Biochemist: The target is a DUF5615 family PIN-like protein from uncultured Jannaschia sp.

Target sequence: MKLLFDQNLGHRLPLRLADLFPGSTQVRLIDLDRAPDTDIWENAAQEGFAIATRDVDLAEIATLRGAPPLVVWLRGGNSSTAAVEAALRARYVDIVAAEESGAACVEVWW

Starting nanobody, numbered sequentially along the chain: QVQLVETGGGLVQPGGSLRLSCTASGFTVSDYIMTWYRQAPGKQRELVAVITSNPGNPNYTDSVRGRFTISRDNTKNMVYLQMNSLKPEDTAVYYCNVRGSKSWGQGTQVTVSS

In silico complex, binder last:
Amino acid sequence: MKLLFDQNLGHRLPLRLADLFPGSTQVRLIDLDRAPDTDIWENAAQEGFAIATRDVDLAEIATLRGAPPLVVWLRGGNSSTAAVEAALRARYVDIVAAEESGAACVEVWW
Amino acid sequence: QVQLVETGGGLVQPGGSLRLSCTASGFTVSDYIMTWYRQAPGKQRELVAVITSNPGNPNYTDSVRGRFTISRDNTKNMVYLQMNSLKPEDTAVYYCNVRGSKSWGQGTQVTVSS
Repeated sequence: MKLLFDQNLGHRLPLRLADLFPGSTQVRLIDLDRAPDTDIWENAAQEGFAIATRDVDLAEIATLRGAPPLVVWLRGGNSSTAAVEAALRARYVDIVAAEESGAACVEVWW
Repeated sequence: QVQLVETGGGLVQPGGSLRLSCTASGFTVSDYIMTWYRQAPGKQRELVAVITSNPGNPNYTDSVRGRFTISRDNTKNMVYLQMNSLKPEDTAVYYCNVRGSKSWGQGTQVTVSS
């Protein structure tokens, strides 16, 4: 399972999480950092990403359109790279289960 | 050539313990994310626990956290699931696998009943 991180998340997250989420990247690295949310969502579906975001608009697109892609909606207050990494590691099993069940969105709190 | 064989299941009373073993051949378990899944009657197969490659860090679904422990022995090429404080809802066939594999072994039956 590979993640596409939105532009507001730390750019080191793909490398720091490569053991659990190999092949992950960030929207800035694929020139989608200024793209509409619908373009980000469609790219993720086409390229086999799940989307990691704090953006409610991407979570809403997931609700309306369904999977794929899975949207991992990060709902913690602390958006530091360390806090986001720790949350994704702690909830890894739940995130995989959401993907395997065909869920459109999984909420990750911390 | 690649094979995973689950053993150690059985019938236990609530509150009991079991240790499941997964014997791997044809690949090295420490090179992969190894998993335990379970399937209860009439339910879909669900992920229970994972252990990462190197370093081997465990993670669990909420329903088993604090009761189950995944571990591995790299010298024996084995993965284990220590199951403590067993409950009737833990009754299932348990499967060991490589993360992302669609090929399933026979599994091992765990039944928790008084």

Structural biologist: All structures and binding changes here are computed predictions, not measurements.

Biochemist: The first design is I33->V + N59->S. In CDR1, I33 touches target L20; in CDR2, N59 touches target V93 and hydrogen-bonds to the backbone of target R89. What is the net effect?

Structural biologist: A predicted loss of binding, with no reliable pose. Both side chains shrink, so they may fall short of their partners.

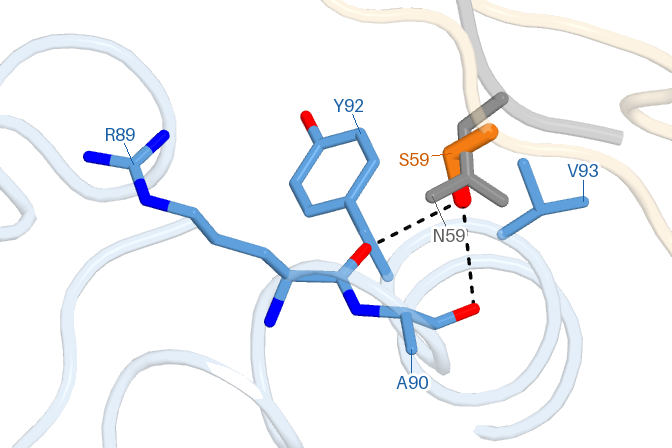
N59->S near target R89, Y92 and V93, with the old side chain gray, the new one orange and target residues blue. Here and below, any dashes link polar atoms that lie close in one sampled model; a bond that most other predictions lack is treated as absent in the text.

Biochemist: Next is I33->L + R99->V. Binder I33 touches target L20, while R99 in CDR3 hydrogen-bonds to target Y92, touches V96 and forms a salt bridge with E99. True or false: this costs binding.

Structural biologist: True, as predicted, and the binder has no clear placement. Valine cannot supply arginine's charge or hydrogen bond, though leucine may also contribute.

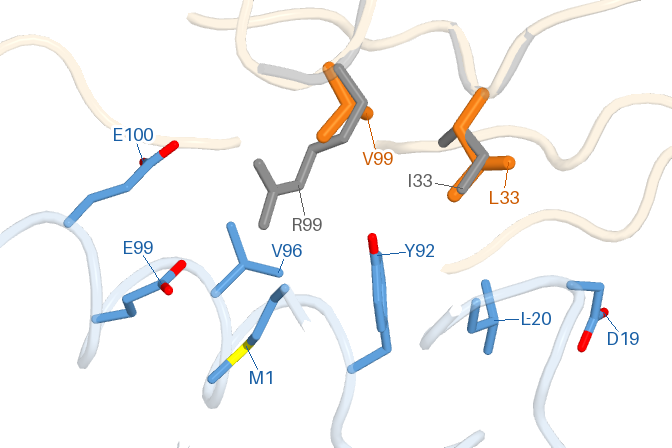
R99->V + I33->L, overlaid on the earlier pose, near target L20, Y92, V96 and E99.

Biochemist: Take V50->I + N57->T, both in CDR2. V50 rests against target Y92 and V93; binder N57 has no stable contact. Does this outperform the best design so far?

Structural biologist: No, it is predicted to underperform. The edits are modest, and without a dependable pose, contacts cannot explain why.

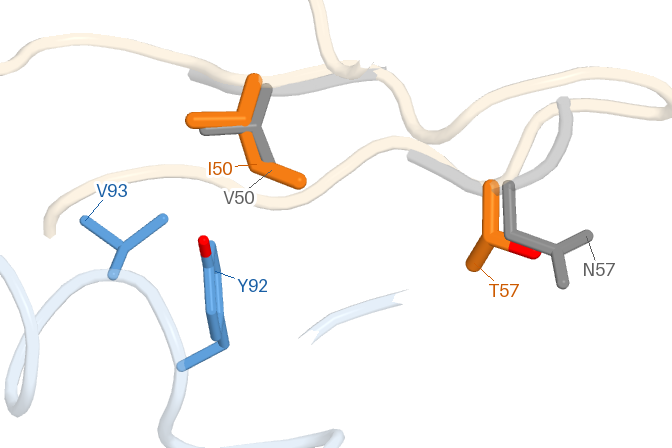
V50->I + N57->T with target Y92 and V93.

Biochemist: With N59->G + R99->I, we replace the binder's hydrogen-bond partners for the target's R89 backbone and Y92, along with its salt bridge to E99. Is that an upgrade?

Structural biologist: No, a predicted downgrade, with an uncertain pose. Neither replacement has a polar side chain to keep those interactions, which may explain it.

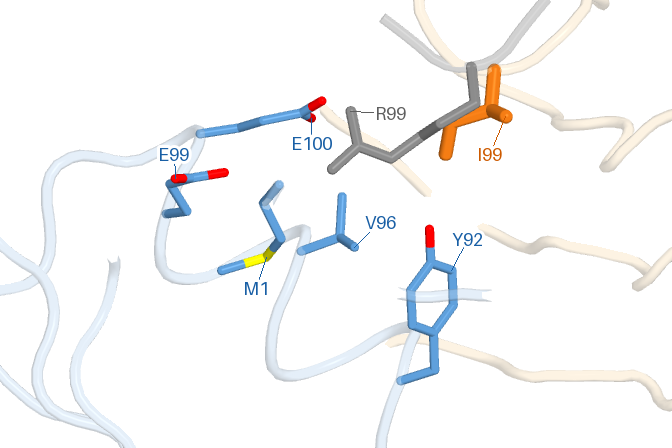
R99->I near target Y92, V96 and E99.

Biochemist: Binder I33 and CDR2's T52 both touch target L20. Would I33->L + T52->L be a gain or a loss?

Structural biologist: A predicted loss, without a convincing pose. Leucine suits a hydrophobic partner chemically, so shape may be the problem.

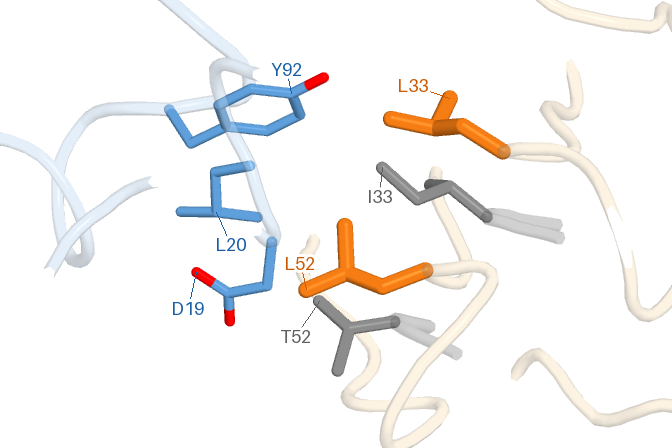
I33->L + T52->L near target D19, L20 and Y92.

Biochemist: Predict the consequence of I33->T + V50->W, where the old residues meet target L20 and the Y92/V93 patch, respectively.

Structural biologist: Probably weaker engagement, and no pose is trustworthy. Threonine offers less hydrophobic surface, and tryptophan may be too bulky. The starting design remains the best so far.

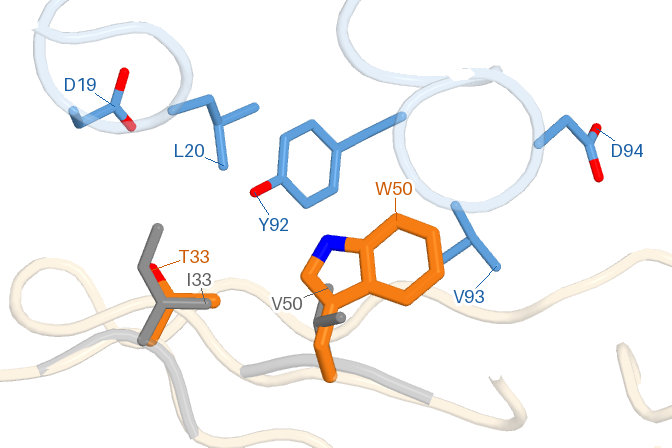
V50->W + I33->T, overlaid on the earlier pose, near target L20, Y92 and V93.

Biochemist: Now I33->R + N57->T. Binder I33 lies against target L20, and binder N57 has no lasting partner. What is the net effect?

Structural biologist: A large predicted gain, so both edits carry forward. The pose shifts: binder R33 lies against target V96 and E100 and forms salt bridges with E99 and E100, while binder T57 meets target L20. Binder L47 gains target A97, N59 gains Y92, and the G100 backbone hydrogen-bonds to E100. Binder Y37 loses its packing against target E100, N59 loses its bond to R89, and D62 no longer sits near the like-charged D94. Arginine's fit to the acidic pair is a plausible driver, but neither edit is tested alone.

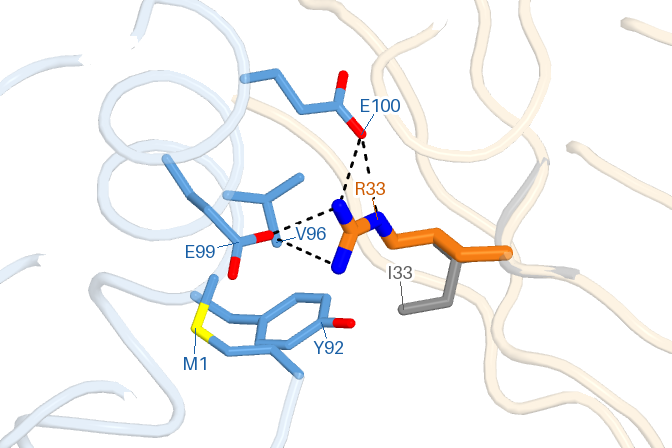
I33->R, with the old binder overlaid on the new pose, near target V96, E99 and E100.

Biochemist: On that background comes T35->H + V50->W. T35 in CDR1 only grazes target E100, and binder V50 touches target Y92. True or false: binding suffers.

Structural biologist: True, predicted binding falls sharply and the placement is unclear. Two larger rings may crowd the interface, and both designs with tryptophan at 50 lose ground.

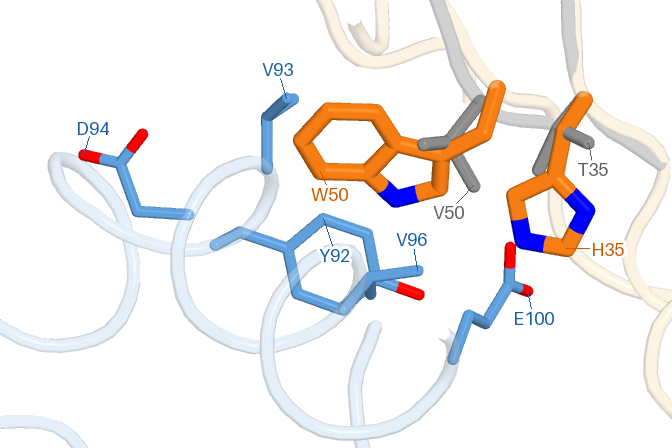
V50->W + T35->H, overlaid on the earlier pose, near target Y92, V93 and E100.

Biochemist: Consider R33->D + N59->Y. Binder R33 pairs with target E99 and E100, and binder N59 contacts target Y92 and V93. Does this beat the best design so far?

Structural biologist: No, it is predicted to fall far behind, with no reliable pose. Aspartate would likely repel the glutamates, and tyrosine's bulk could add to the damage.

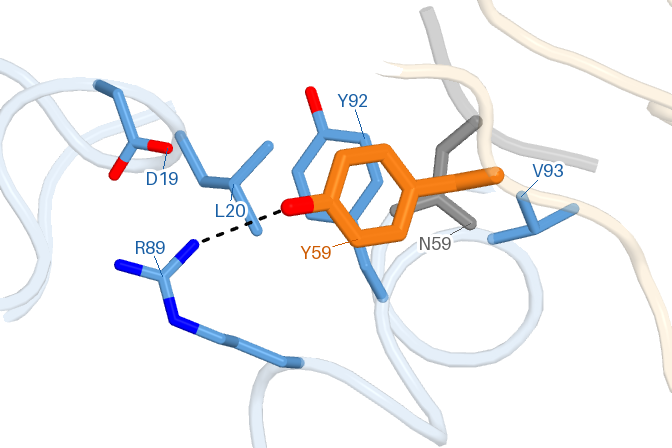
N59->Y near target L20, Y92 and V93.

Biochemist: R33->K + T57->Y changes the binder's partner for target E99 and E100, and a residue touching target L20. Is it an upgrade?

Structural biologist: No, a large predicted downgrade, and the pose is unresolved. Lysine keeps the charge but lacks arginine's broad hydrogen-bonding tip. That might matter, or tyrosine might simply not fit.

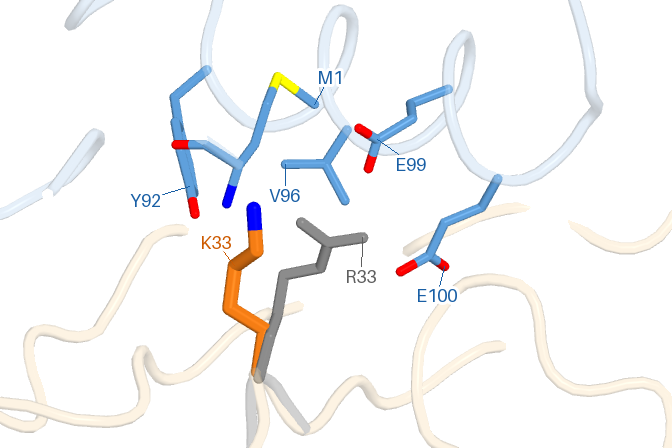
R33->K, overlaid on the earlier pose, near target V96, E99 and E100.

Biochemist: In V50->D + T52->L, the old residues touch target Y92 and L20, respectively. Gain or loss?

Structural biologist: A large predicted loss, with no credible placement. Burying aspartate against a hydrophobic patch is probably costly, and leucine at 52 again appears in a weaker design.

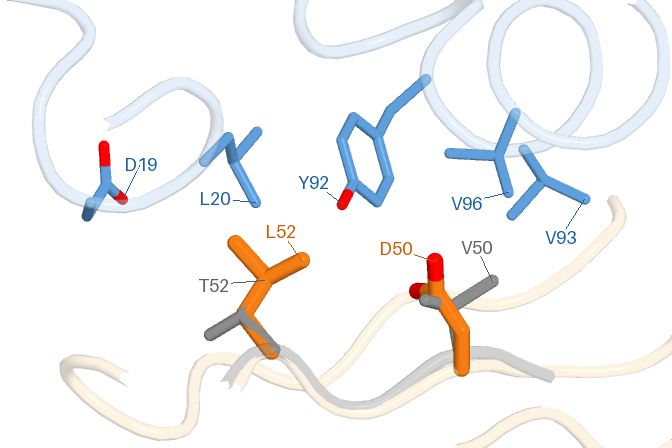
T52->L + V50->D, overlaid on the earlier pose, near target L20, Y92 and V93.

Biochemist: Predict the consequence of T52->R + R99->N. Binder T52 touches target L20, while binder R99 now only brushes target E100.

Structural biologist: Probably much weaker engagement, without a settled pose. A long, charged side chain may be unwelcome beside target L20, and removing binder R99 takes positive charge away from an acidic area.

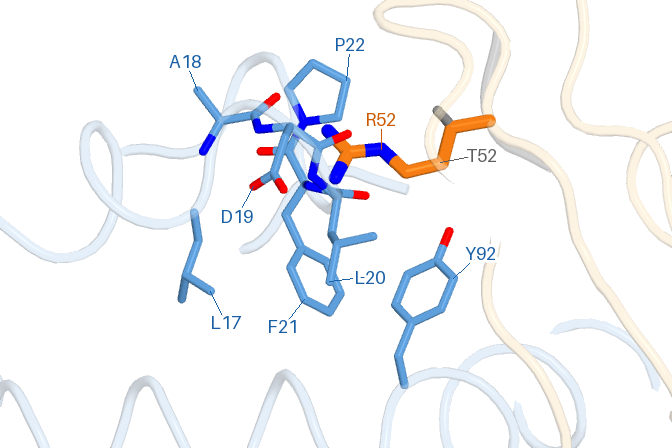
T52->R, overlaid on the earlier pose, near target D19, L20 and P22.

Biochemist: Next is T52->I + S53->A, both in CDR2. T52 contacts target L20, and binder S53 has no consistent contact. What is the net effect?

Structural biologist: A predicted gain, making this the best design so far. Binder I52 keeps target L20 and adds P22, and binder P55 now meets target D19; A53 still has no stable partner. Unlike leucine or arginine, isoleucine keeps threonine's branching next to the backbone, so it may add hydrophobic surface in a shape that fits. Alanine could also help indirectly.

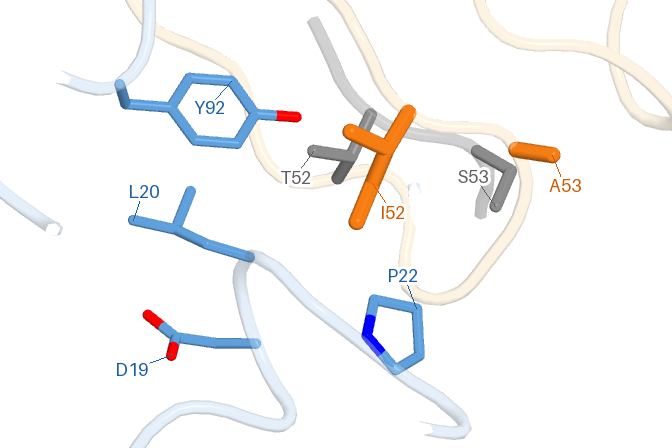
T52->I + S53->A near target D19, L20 and P22.

Biochemist: Then P55->A + N59->D, also in CDR2. P55 rests on target D19, and binder N59 on target Y92 and V93. True or false: this costs binding.

Structural biologist: True, the predicted cost is large. Binder A55 loses the contact, while D59 still touches target Y92 and V93. Removing proline may loosen the loop, and a charge against that hydrophobic patch may be unfavorable.

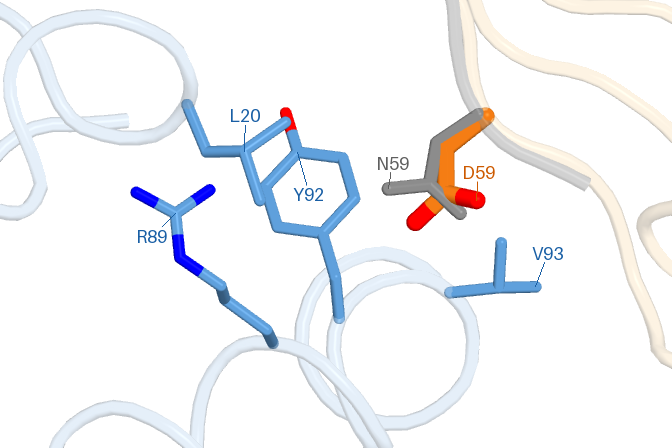
N59->D near target R89, Y92 and V93.

Biochemist: Take V50->I + P58->T. Binder V50 touches target Y92, while P58 in CDR2 has no regular contact. Does this outperform the best design so far?

Structural biologist: Yes, it is predicted to, and both edits are kept. Binder I50 reaches target Y92, V93 and V96, while T58 still lacks a stable contact. The extra carbon plausibly fills space against the helix. Since V50->I also appears in an earlier, weaker design, any benefit may depend on the shifted pose or on the accompanying edits.

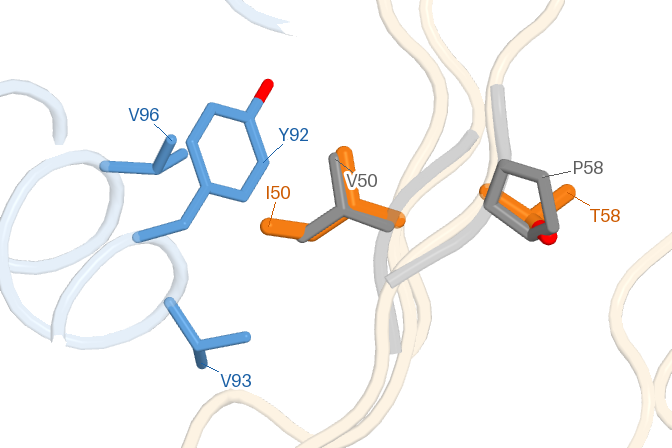
V50->I + P58->T with target Y92, V93 and V96.

Biochemist: Now R33->G + R99->M. Binder R33 touches target V96 and forms salt bridges with E99 and E100; binder R99 just skims target E100. Is that an upgrade?

Structural biologist: No, a large predicted downgrade, with no dependable pose. Removing both positive charges probably leaves the target's acidic pair without a good partner.

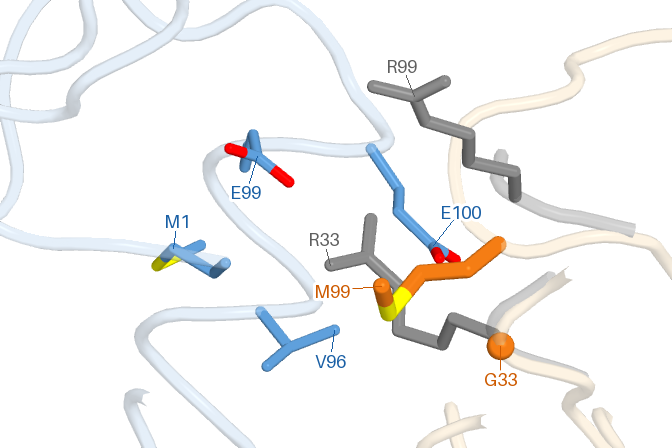
R33->G + R99->M, overlaid on the earlier pose, near target V96, E99 and E100.

Biochemist: Which design is best overall?

Structural biologist: The one carrying I33->R + V50->I + T52->I + S53->A + N57->T + P58->T. It is predicted to bind far better than the start, and its modelled interface is confident.

Final sequence: QVQLVETGGGLVQPGGSLRLSCTASGFTVSDYRMTWYRQAPGKQRELVAIIIANPGTTNYTDSVRGRFTISRDNTKNMVYLQMNSLKPEDTAVYYCNVRGSKSWGQGTQVTVSS

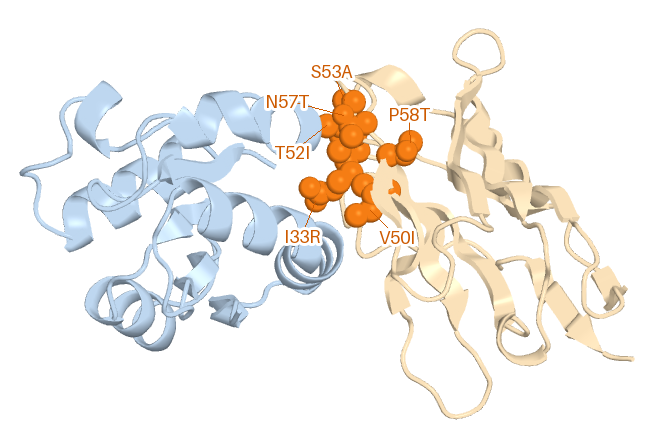
The final complex, with the target pale blue, the binder pale orange and side chains that differ from the start as orange spheres.

Biochemist: What does this target want from a binder?

Structural biologist: The predictions favor positive charge and hydrogen-bond donors facing target E99 and E100. Binder R33 supplies the salt bridges, while framework Y37 and the G100 backbone hydrogen-bond to target E100.

Along the target's Y92, V93, V96 and A97, they favor medium-sized hydrophobic side chains, namely framework L47 and I50, with neutral N59 alongside. At the target's D19, L20 and P22, they favor compact CDR2 residues: I52 against L20 and P22, P55 against D19, and T57, which in the final design touches D19 and hydrogen-bonds to its backbone.

On the binder, they disfavor aspartate at 33, 50 or 59, larger rings at 35, 50, 57 or 59, leucine or arginine at 52, and giving up R33, P55 or R99. Every design changes two positions together, so these preferences are inferences from pairs of edits.